Researcher: What surface does this nanobody cover on its target, the phosphatase-like domain of a beta-lactamase hydrolase-like protein?

Target: MDIRKIDDSISVAPQIAIEDVAEIARLGFRTLVANRPDQEESGQPAMADIEAAAKEQGLDWVYMPVESGNITDQDVERFAPMIRDAEKPVLAFCRSGTRCTVLWALSSARDHQPEEILSRARNAGYDITGLIPRLMQQAGKR

Starting nanobody: EVQLVESGGGVVQPGGSLRLSCVASRIPVSKNMMAWYRQTPGNQRDWLATILSKNSISYADSVKGRFTVSRDNAKNTVYLQMNSLRPEDTALYYCRDYDTQYWGQGTLVTVSS

Backbone model:
């Protein structure tokens, strides 16, 4: 299990196994978010099984899938209040953690400078330099 | 395993053009966030362009207006069309899939007279 800390409120990870959920709870996470569609790849753990494991451990569960090449403004607008209101700390996962990081970065664009966003992502192992134009666009929205 | 193979690099005069190809296996370029980067010796890889969504492509300021990204979904290939090339464009050019974090092996572009 490969947990990558963005900040004190949120960490991201690649696809987790069902068996990882107990350790996620033991590490102190309160909310588990899936940003990957169910059945996207052969051999992928079923999201229903991960959900059941999360609820058994007392974690809040959020299923909010996105496609890597189709993360929309509506996705960002749904992600922002979900993270704001969630019990913290949050662990979000997708295939590699990248979709989760992109969603976090875009939802943070009004509250943080692009340089800080890129730095936190890079420290977690994600180079999202290619998002700079969209981060600027998102920061300009009211 | 995912594999990205770049090709189309070579030697070109300033002001010339090249088209780079990135052929992917075991990922669909049509559904993934794909990007181009380049690297000069002793430096980190510099971002050039990203396909962010179906109709959204972003470019670094240094290449905007000169470089164009496209893809051919039937061939599972991403292209980088490079026009008005300059000596400072000399680099090893890489394709990247953000979803898997995989890099290609790179293709060398040399711009010199």
């Amino acid at each position: 299990m490969d947990i990558r800390k963005i900040d004190d409120s949120i960490s991201v990870a690649p696809q987790i196994a069902i068996e990882d959920v107990a350790e996620i709870a033991r590490l102190g996470f309160r909310t588990l978010v899936a940003n990957r569609p169910d059945q996207e790849e052969s051999g992928q753990p079923a999201m229903a099984d991960i959900e059941a494991a999360a609820k058994e451990q007392g974690l809040d569960w959020v299923y909010m899938p996105v496609e890597s090449g189709n993360i929309t403004d509506q996705d960002v607008e749904r992600f922002a209040p979900m993270i704001r209101d969630a019990e913290k700390p949050v662990l979000a996962f997708c295939r590699s953690g990248t979709r989760c990081t992109v969603l976090w970065a875009l939802s943070s664009a009004r509250d943080h400078q692009p340089e800080e966003i890129l730095s936190r992502a890079r420290n977690a192992g994600y180079d999202i330099t290619g998002l700079i134009p969209r981060l600027m666009q998102q920061a300009g929205k009211r | 395993e995912v594999q990205l193979v770049e090709s189309g690099g070579g030697v070109v005069q300033p002001g010339g053009s090249l088209r780079l190809s990135c052929v992917a296996s075991r990922i669909p370029v049509s559904k993934n966030m794909m990007a181009w980067y380049r690297q000069t010796p002793g430096n980190q890889r510099d971002w050039l362009a990203t396909i962010l969504s179906k109709n959204s492509i972003s470019y670094a300021d240094s290449v905007k207006g000169r470089f164009t990204v496209s893809r051919d979904n039937a061939k599972n290939t991403v292209y980088l069309q490079m026009n008005s090339l300059r000596p400072e464009d000399t680099a090893l050019y890489y394709c990247r899939d953000y979803d898997t974090q995989y890099w290609g092996q790179g293709t060398l572009v040399t711009v010199s007279s």

Modeller: It covers several loops and the helices beside them. Numbering each chain sequentially, the binder's CDR1 meets the target's S68 and G69, while CDR3 lies against target R95, S96, T98, R99 and Y126. The binder's framework joins in, with Y37 on target D127 and W47 on target T129, G130 and P133. All structures and binding outcomes here are computed, not measured.

Researcher: Is the binder swap S53E harmful or helpful to the complex?

Modeller: Neither; it is predicted to be roughly neutral. In CDR2, serine only grazes target G69 and N70. Glutamate gains a backbone hydrogen bond with G69 but brings its charge near target E67, so attraction and repulsion may cancel. The starting sequence remains the working design.

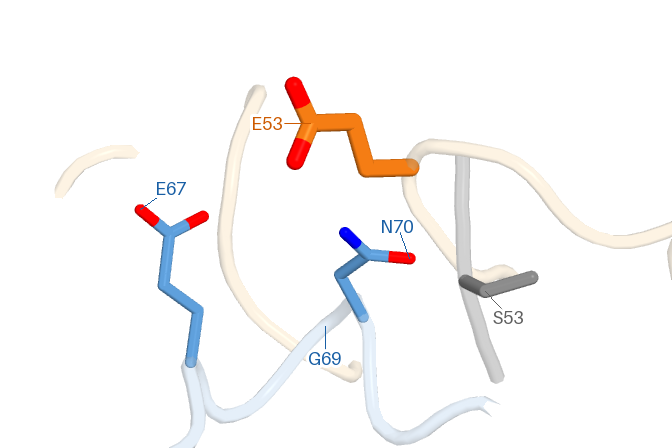
S53E beside target E67, G69 and N70, with the old side chain gray, the new one orange and target residues blue. Only one of the repeated predictions is pictured each time, with dashes for its possible hydrogen bonds; the discussion ignores those that don't recur across predictions.

Researcher: Does M33I/S53D/Y98Q hurt binding?

Modeller: Yes, predicted binding suffers. In CDR1, I33 rests against target S68 but loses methionine's backbone hydrogen bond to it. Binder D53 settles against target N70. In CDR3, Q98 keeps the backbone bond to target T98 without tyrosine's packing. No single swap can be blamed, and none is kept.

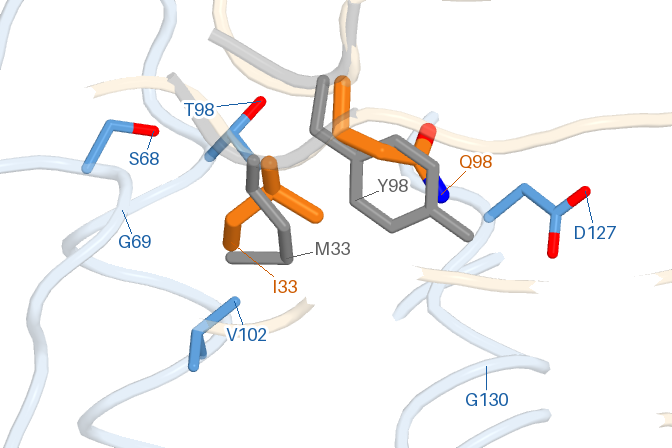
Y98Q and M33I with target S68, G69, T98 and G130.

Researcher: Does K31D/T50K/R96K make the binder less effective?

Modeller: Yes, far less in the prediction, which finds no reliable placement for this mutant. Beforehand, K31 in CDR1 bonds backbone to backbone with target G69, while T50 in CDR2 and R96 in CDR3 brush target G130 and D127, respectively. With no trustworthy new contacts, the cause is unresolved.

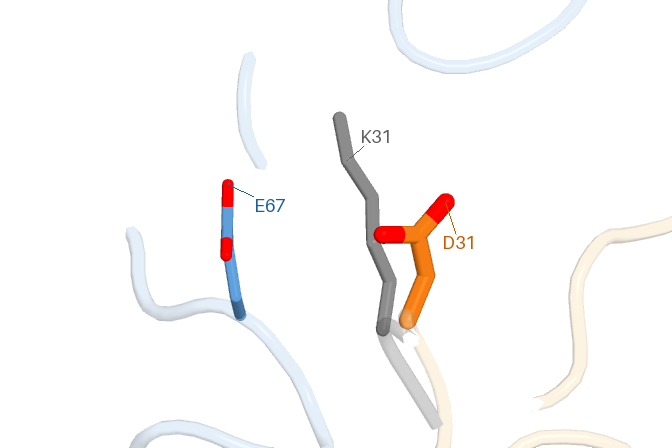
K31D, overlaid on the working design's pose, with target E67.

Researcher: Is N32G harmful or helpful?

Modeller: Neither, according to the model. This CDR1 asparagine only skims target S68 and G69, and glycine still skims G69, so the side chain seems to contribute little here. The working design stays as it is.

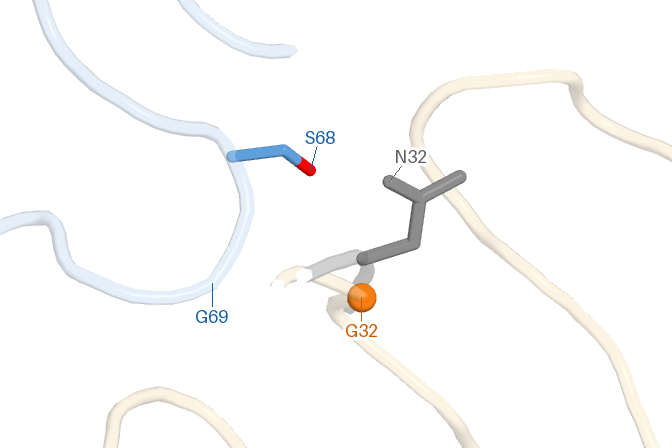
N32G with target S68 and G69.

Researcher: Does R96I hurt binding?

Modeller: No, computed binding is essentially unchanged. The binder's arginine has only slight contact with target D127, and isoleucine has no lasting contact. Binder Y98 and Q101 also lose their packing on target T98 and Y126, at no evident cost. Arginine stays.

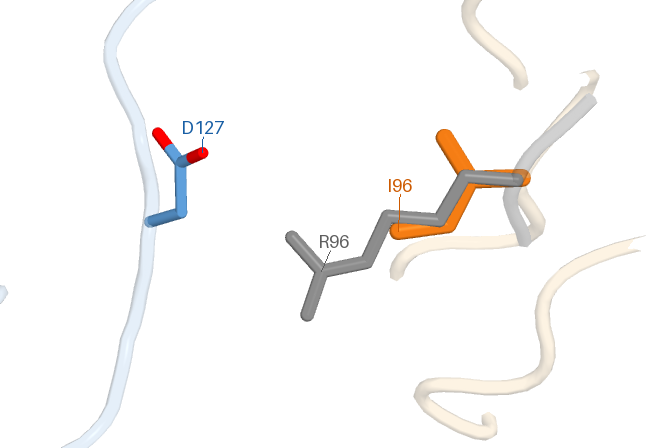
R96I with target D127.

Researcher: Does Q101G leave the binder less effective?

Modeller: Yes, it is predicted to bind less well. This CDR3 glutamine lies against target Y126, whereas glycine has no side chain to offer. The previous mutant loses that contact harmlessly, though, so glycine's extra flexibility may also matter. New hydrogen bonds to target T129 and G130 do not rescue it.

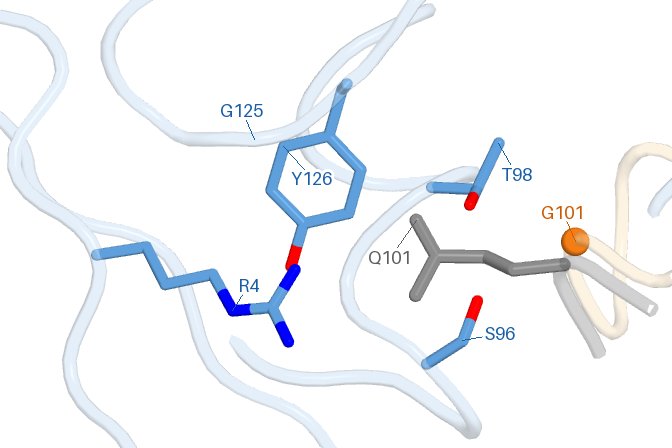
Q101G with target S96, T98, G125 and Y126.

Researcher: Does P28T/K54T/S56D harm or help the complex?

Modeller: It helps in the prediction, and becomes the working design. In CDR2, T54 nestles against target N70, where lysine only grazes G69. Binder positions 28 and 56 make no lasting target contact before or after. Nearby, binder N32 gains a hydrogen bond to target S68, and binder S53 a backbone bond with target G69. A closer fit to that loop may explain the gain, but this mutant cannot divide the credit.

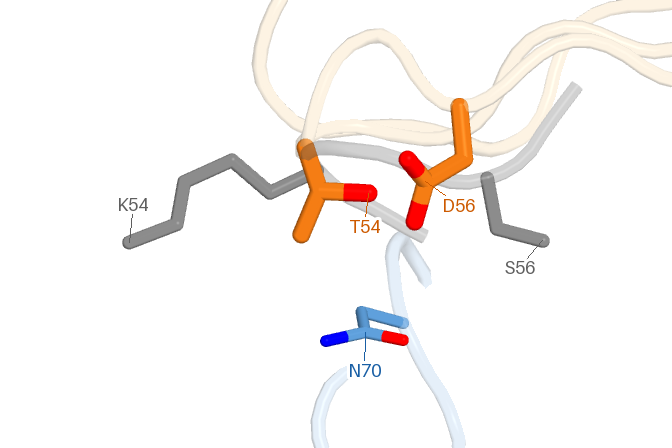
K54T and S56D with target N70.

Researcher: Does putting the lysine back, T54K, hurt binding?

Modeller: Yes, modelled binding weakens. Lysine hardly reaches target N70, and those new bonds from binder N32 and S53 disappear. A salt bridge from binder D56 to target R134 fails to compensate. This isolates position 54 as a contributor, perhaps because a short side chain lets CDR2 sit closer. Threonine stays.

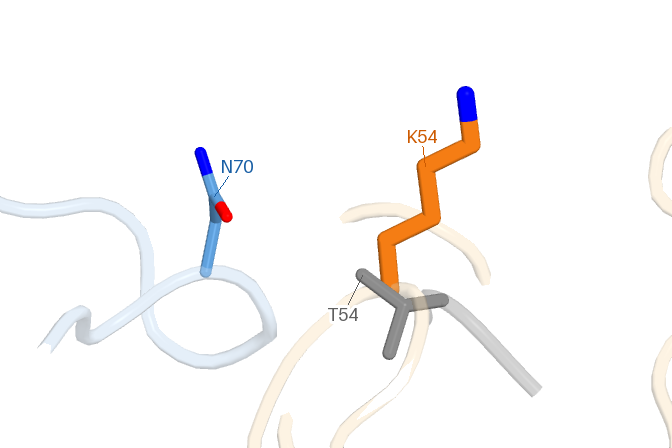
T54K with target N70.

Researcher: Does S53D alone make the binder less effective?

Modeller: Yes, less effective by prediction. Aspartate keeps the backbone pairing and packing with target G69 but loses serine's additional hydrogen bond to that backbone. The hydroxyl probably matters now, as aspartate cannot normally donate such a bond. The earlier, neutral glutamate replaces a serine not yet making it. Serine stays.

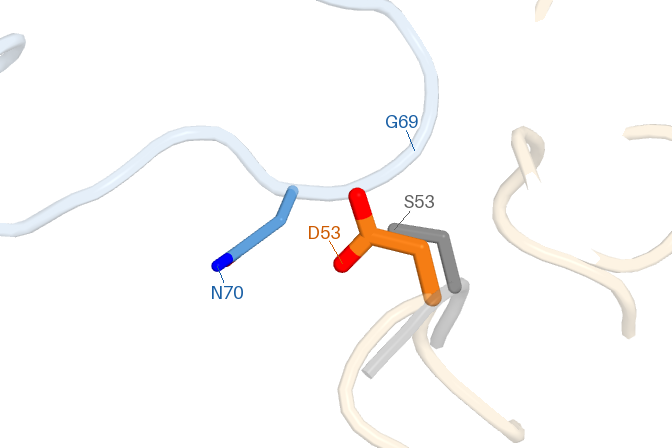
S53D with target G69 and N70.

Researcher: Is R96S harmful or helpful?

Modeller: Very harmful in the model, which can no longer place the binder with any certainty. In the current working design, binder R96 lies along target D127 and hydrogen-bonds to its backbone, a reach serine lacks. That may be why arginine matters here, although isoleucine is tolerated in the starting design, where the contact is slight.

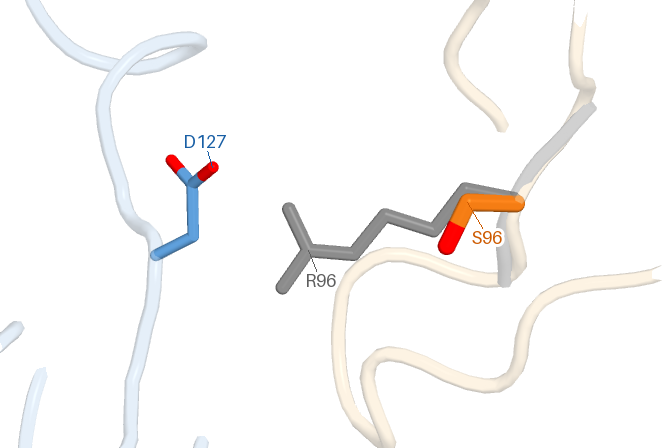
R96S, overlaid on the working design's pose, with target D127.

Researcher: Does T54S hurt binding?

Modeller: No, predicted binding holds about level. Without threonine's methyl group, the binder's serine only brushes target N70. Given the lysine result, being small and uncharged may count for more than that packing. The working design keeps threonine.

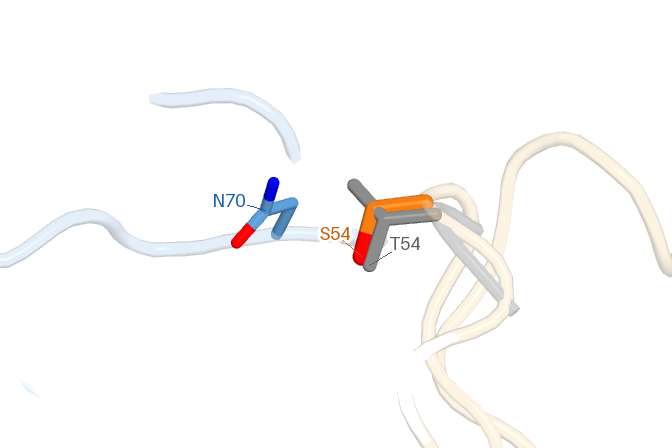
T54S with target N70.

Researcher: Does N32E make the binder less effective?

Modeller: No, it is predicted to be more effective, and the swap is carried forward. Both asparagine and glutamate hydrogen-bond to target S68, so the contacts alone do not explain the gain. A charged carboxylate may simply be the better acceptor.

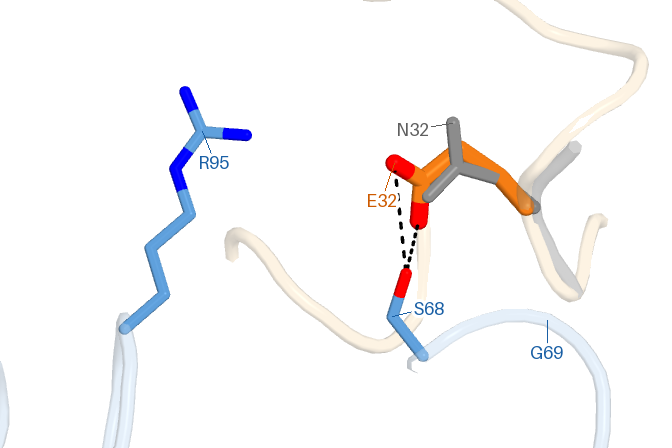
N32E with target S68, G69 and R95.

Researcher: Is M33Y/D99E/Q101L harmful or helpful?

Modeller: Strongly harmful, as computed. Binder M33 touches target G69, while tyrosine also reaches N70, L131 and the I71 backbone. In CDR3, E99 keeps aspartate's salt bridge with target R99 but no longer packs against it. Binder L101 touches target S96 and Y126 but gives up glutamine's hydrogen bond to target T98. Binder K31, Y37 and T54 lose contacts too, so the added bulk may displace the binder, though no swap is singled out. None is kept.

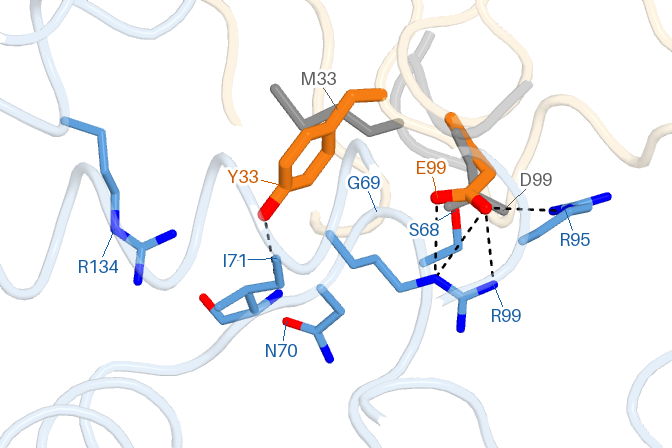
D99E and M33Y with target S68, G69, N70, I71, R95 and R99.

Researcher: Does T50E hurt binding?

Modeller: Yes, predicted binding falls sharply. Both binder side chains only graze target G130, so the contacts offer no explanation. Possibly a longer, charged side chain is costly in a partly enclosed spot with no partner for its charge. Threonine stays.

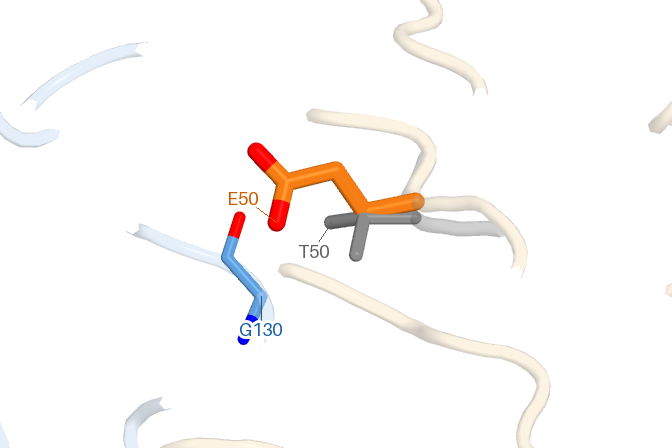
T50E with target G130.

Researcher: Does L52N render the binder less effective?

Modeller: No, the model finds it more effective, and it joins the working design. Leucine and asparagine at this CDR2 position both skim target G69 and N70, and binder T54 even loses its packing on N70. No new contact accounts for the gain, though an amide may suit this polar loop better than a hydrophobic side chain.

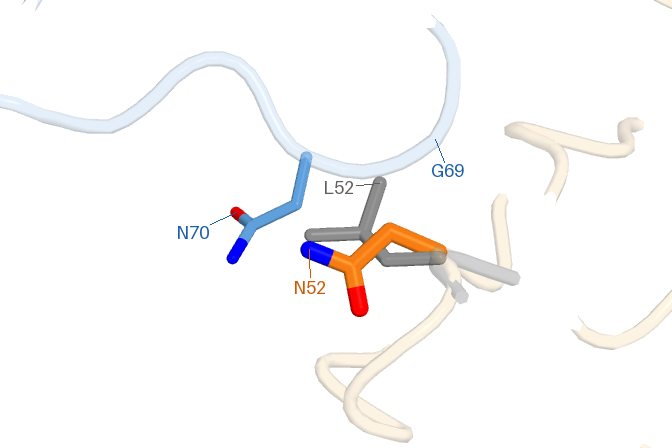
L52N with target G69 and N70.

Researcher: Is N52S/R96K/Q101P harmful or helpful?

Modeller: It is predicted to be very harmful. Binder S52 just brushes target G69, K96 loses arginine's hold on target D127, and P101 leaves target Y126. Binder Y98 and T100 also lose packing, despite a new salt bridge from binder D97 to target R95. This fits the earlier losses at binder positions 96 and 101, but the swaps cannot be separated.

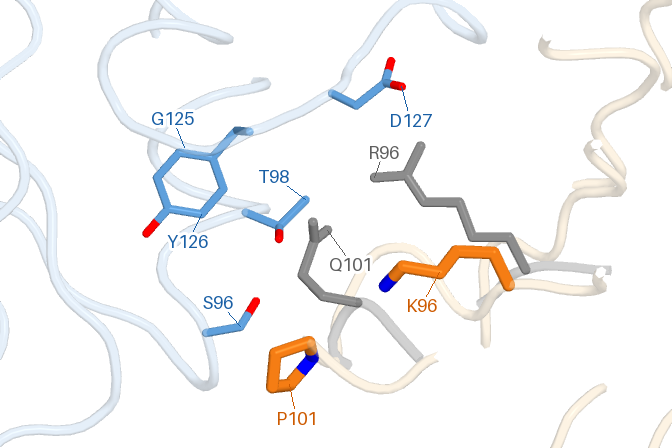
Q101P and R96K with target T98, G125, Y126 and D127.

Researcher: Which design comes out best overall?

Modeller: The working design, carrying P28T/N32E/L52N/K54T/S56D. It is predicted to bind far better than the start, with a confidently modelled interface.

Final nanobody: EVQLVESGGGVVQPGGSLRLSCVASRITVSKEMMAWYRQTPGNQRDWLATINSTNDISYADSVKGRFTVSRDNAKNTVYLQMNSLRPEDTALYYCRDYDTQYWGQGTLVTVSS

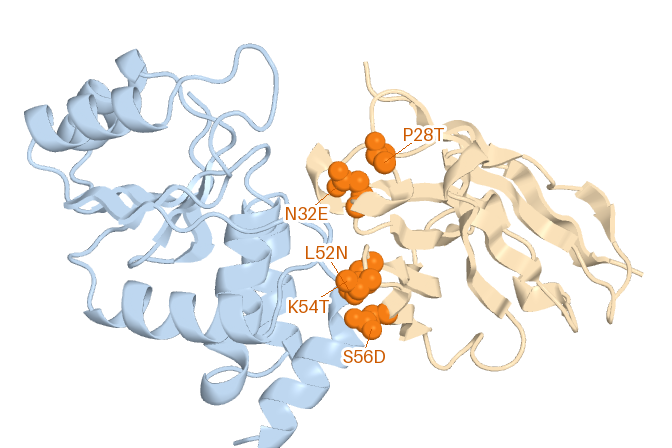
The final complex, with the target pale blue, the binder pale orange and side chains that differ from the start as orange spheres.

Researcher: So what does this target want from a binder?

Modeller: Along the target's S68 to N70 loop, the predictions favor polar partners: glutamate at binder 32, asparagine at 52, serine at 53 and a small threonine or serine at 54, with the K31 backbone pairing to target G69.

In CDR3, they favor arginine at 96 against target D127 and glutamine at 101 against target Y126. The modelled interface also rests on binder D99 forming a salt bridge with target R99, binder Y98 on target T98, binder T100 on target R95, and the framework aromatics Y37 and W47 covering target D127, T129, G130 and P133. None of these is swapped alone, so their individual worth is uncertain.

The predictions disfavor glutamate at binder 50, lysine at 54 and glycine at 101. Once the neighboring hydrogen bonds have formed, they also disfavor aspartate at 53 and serine at 96.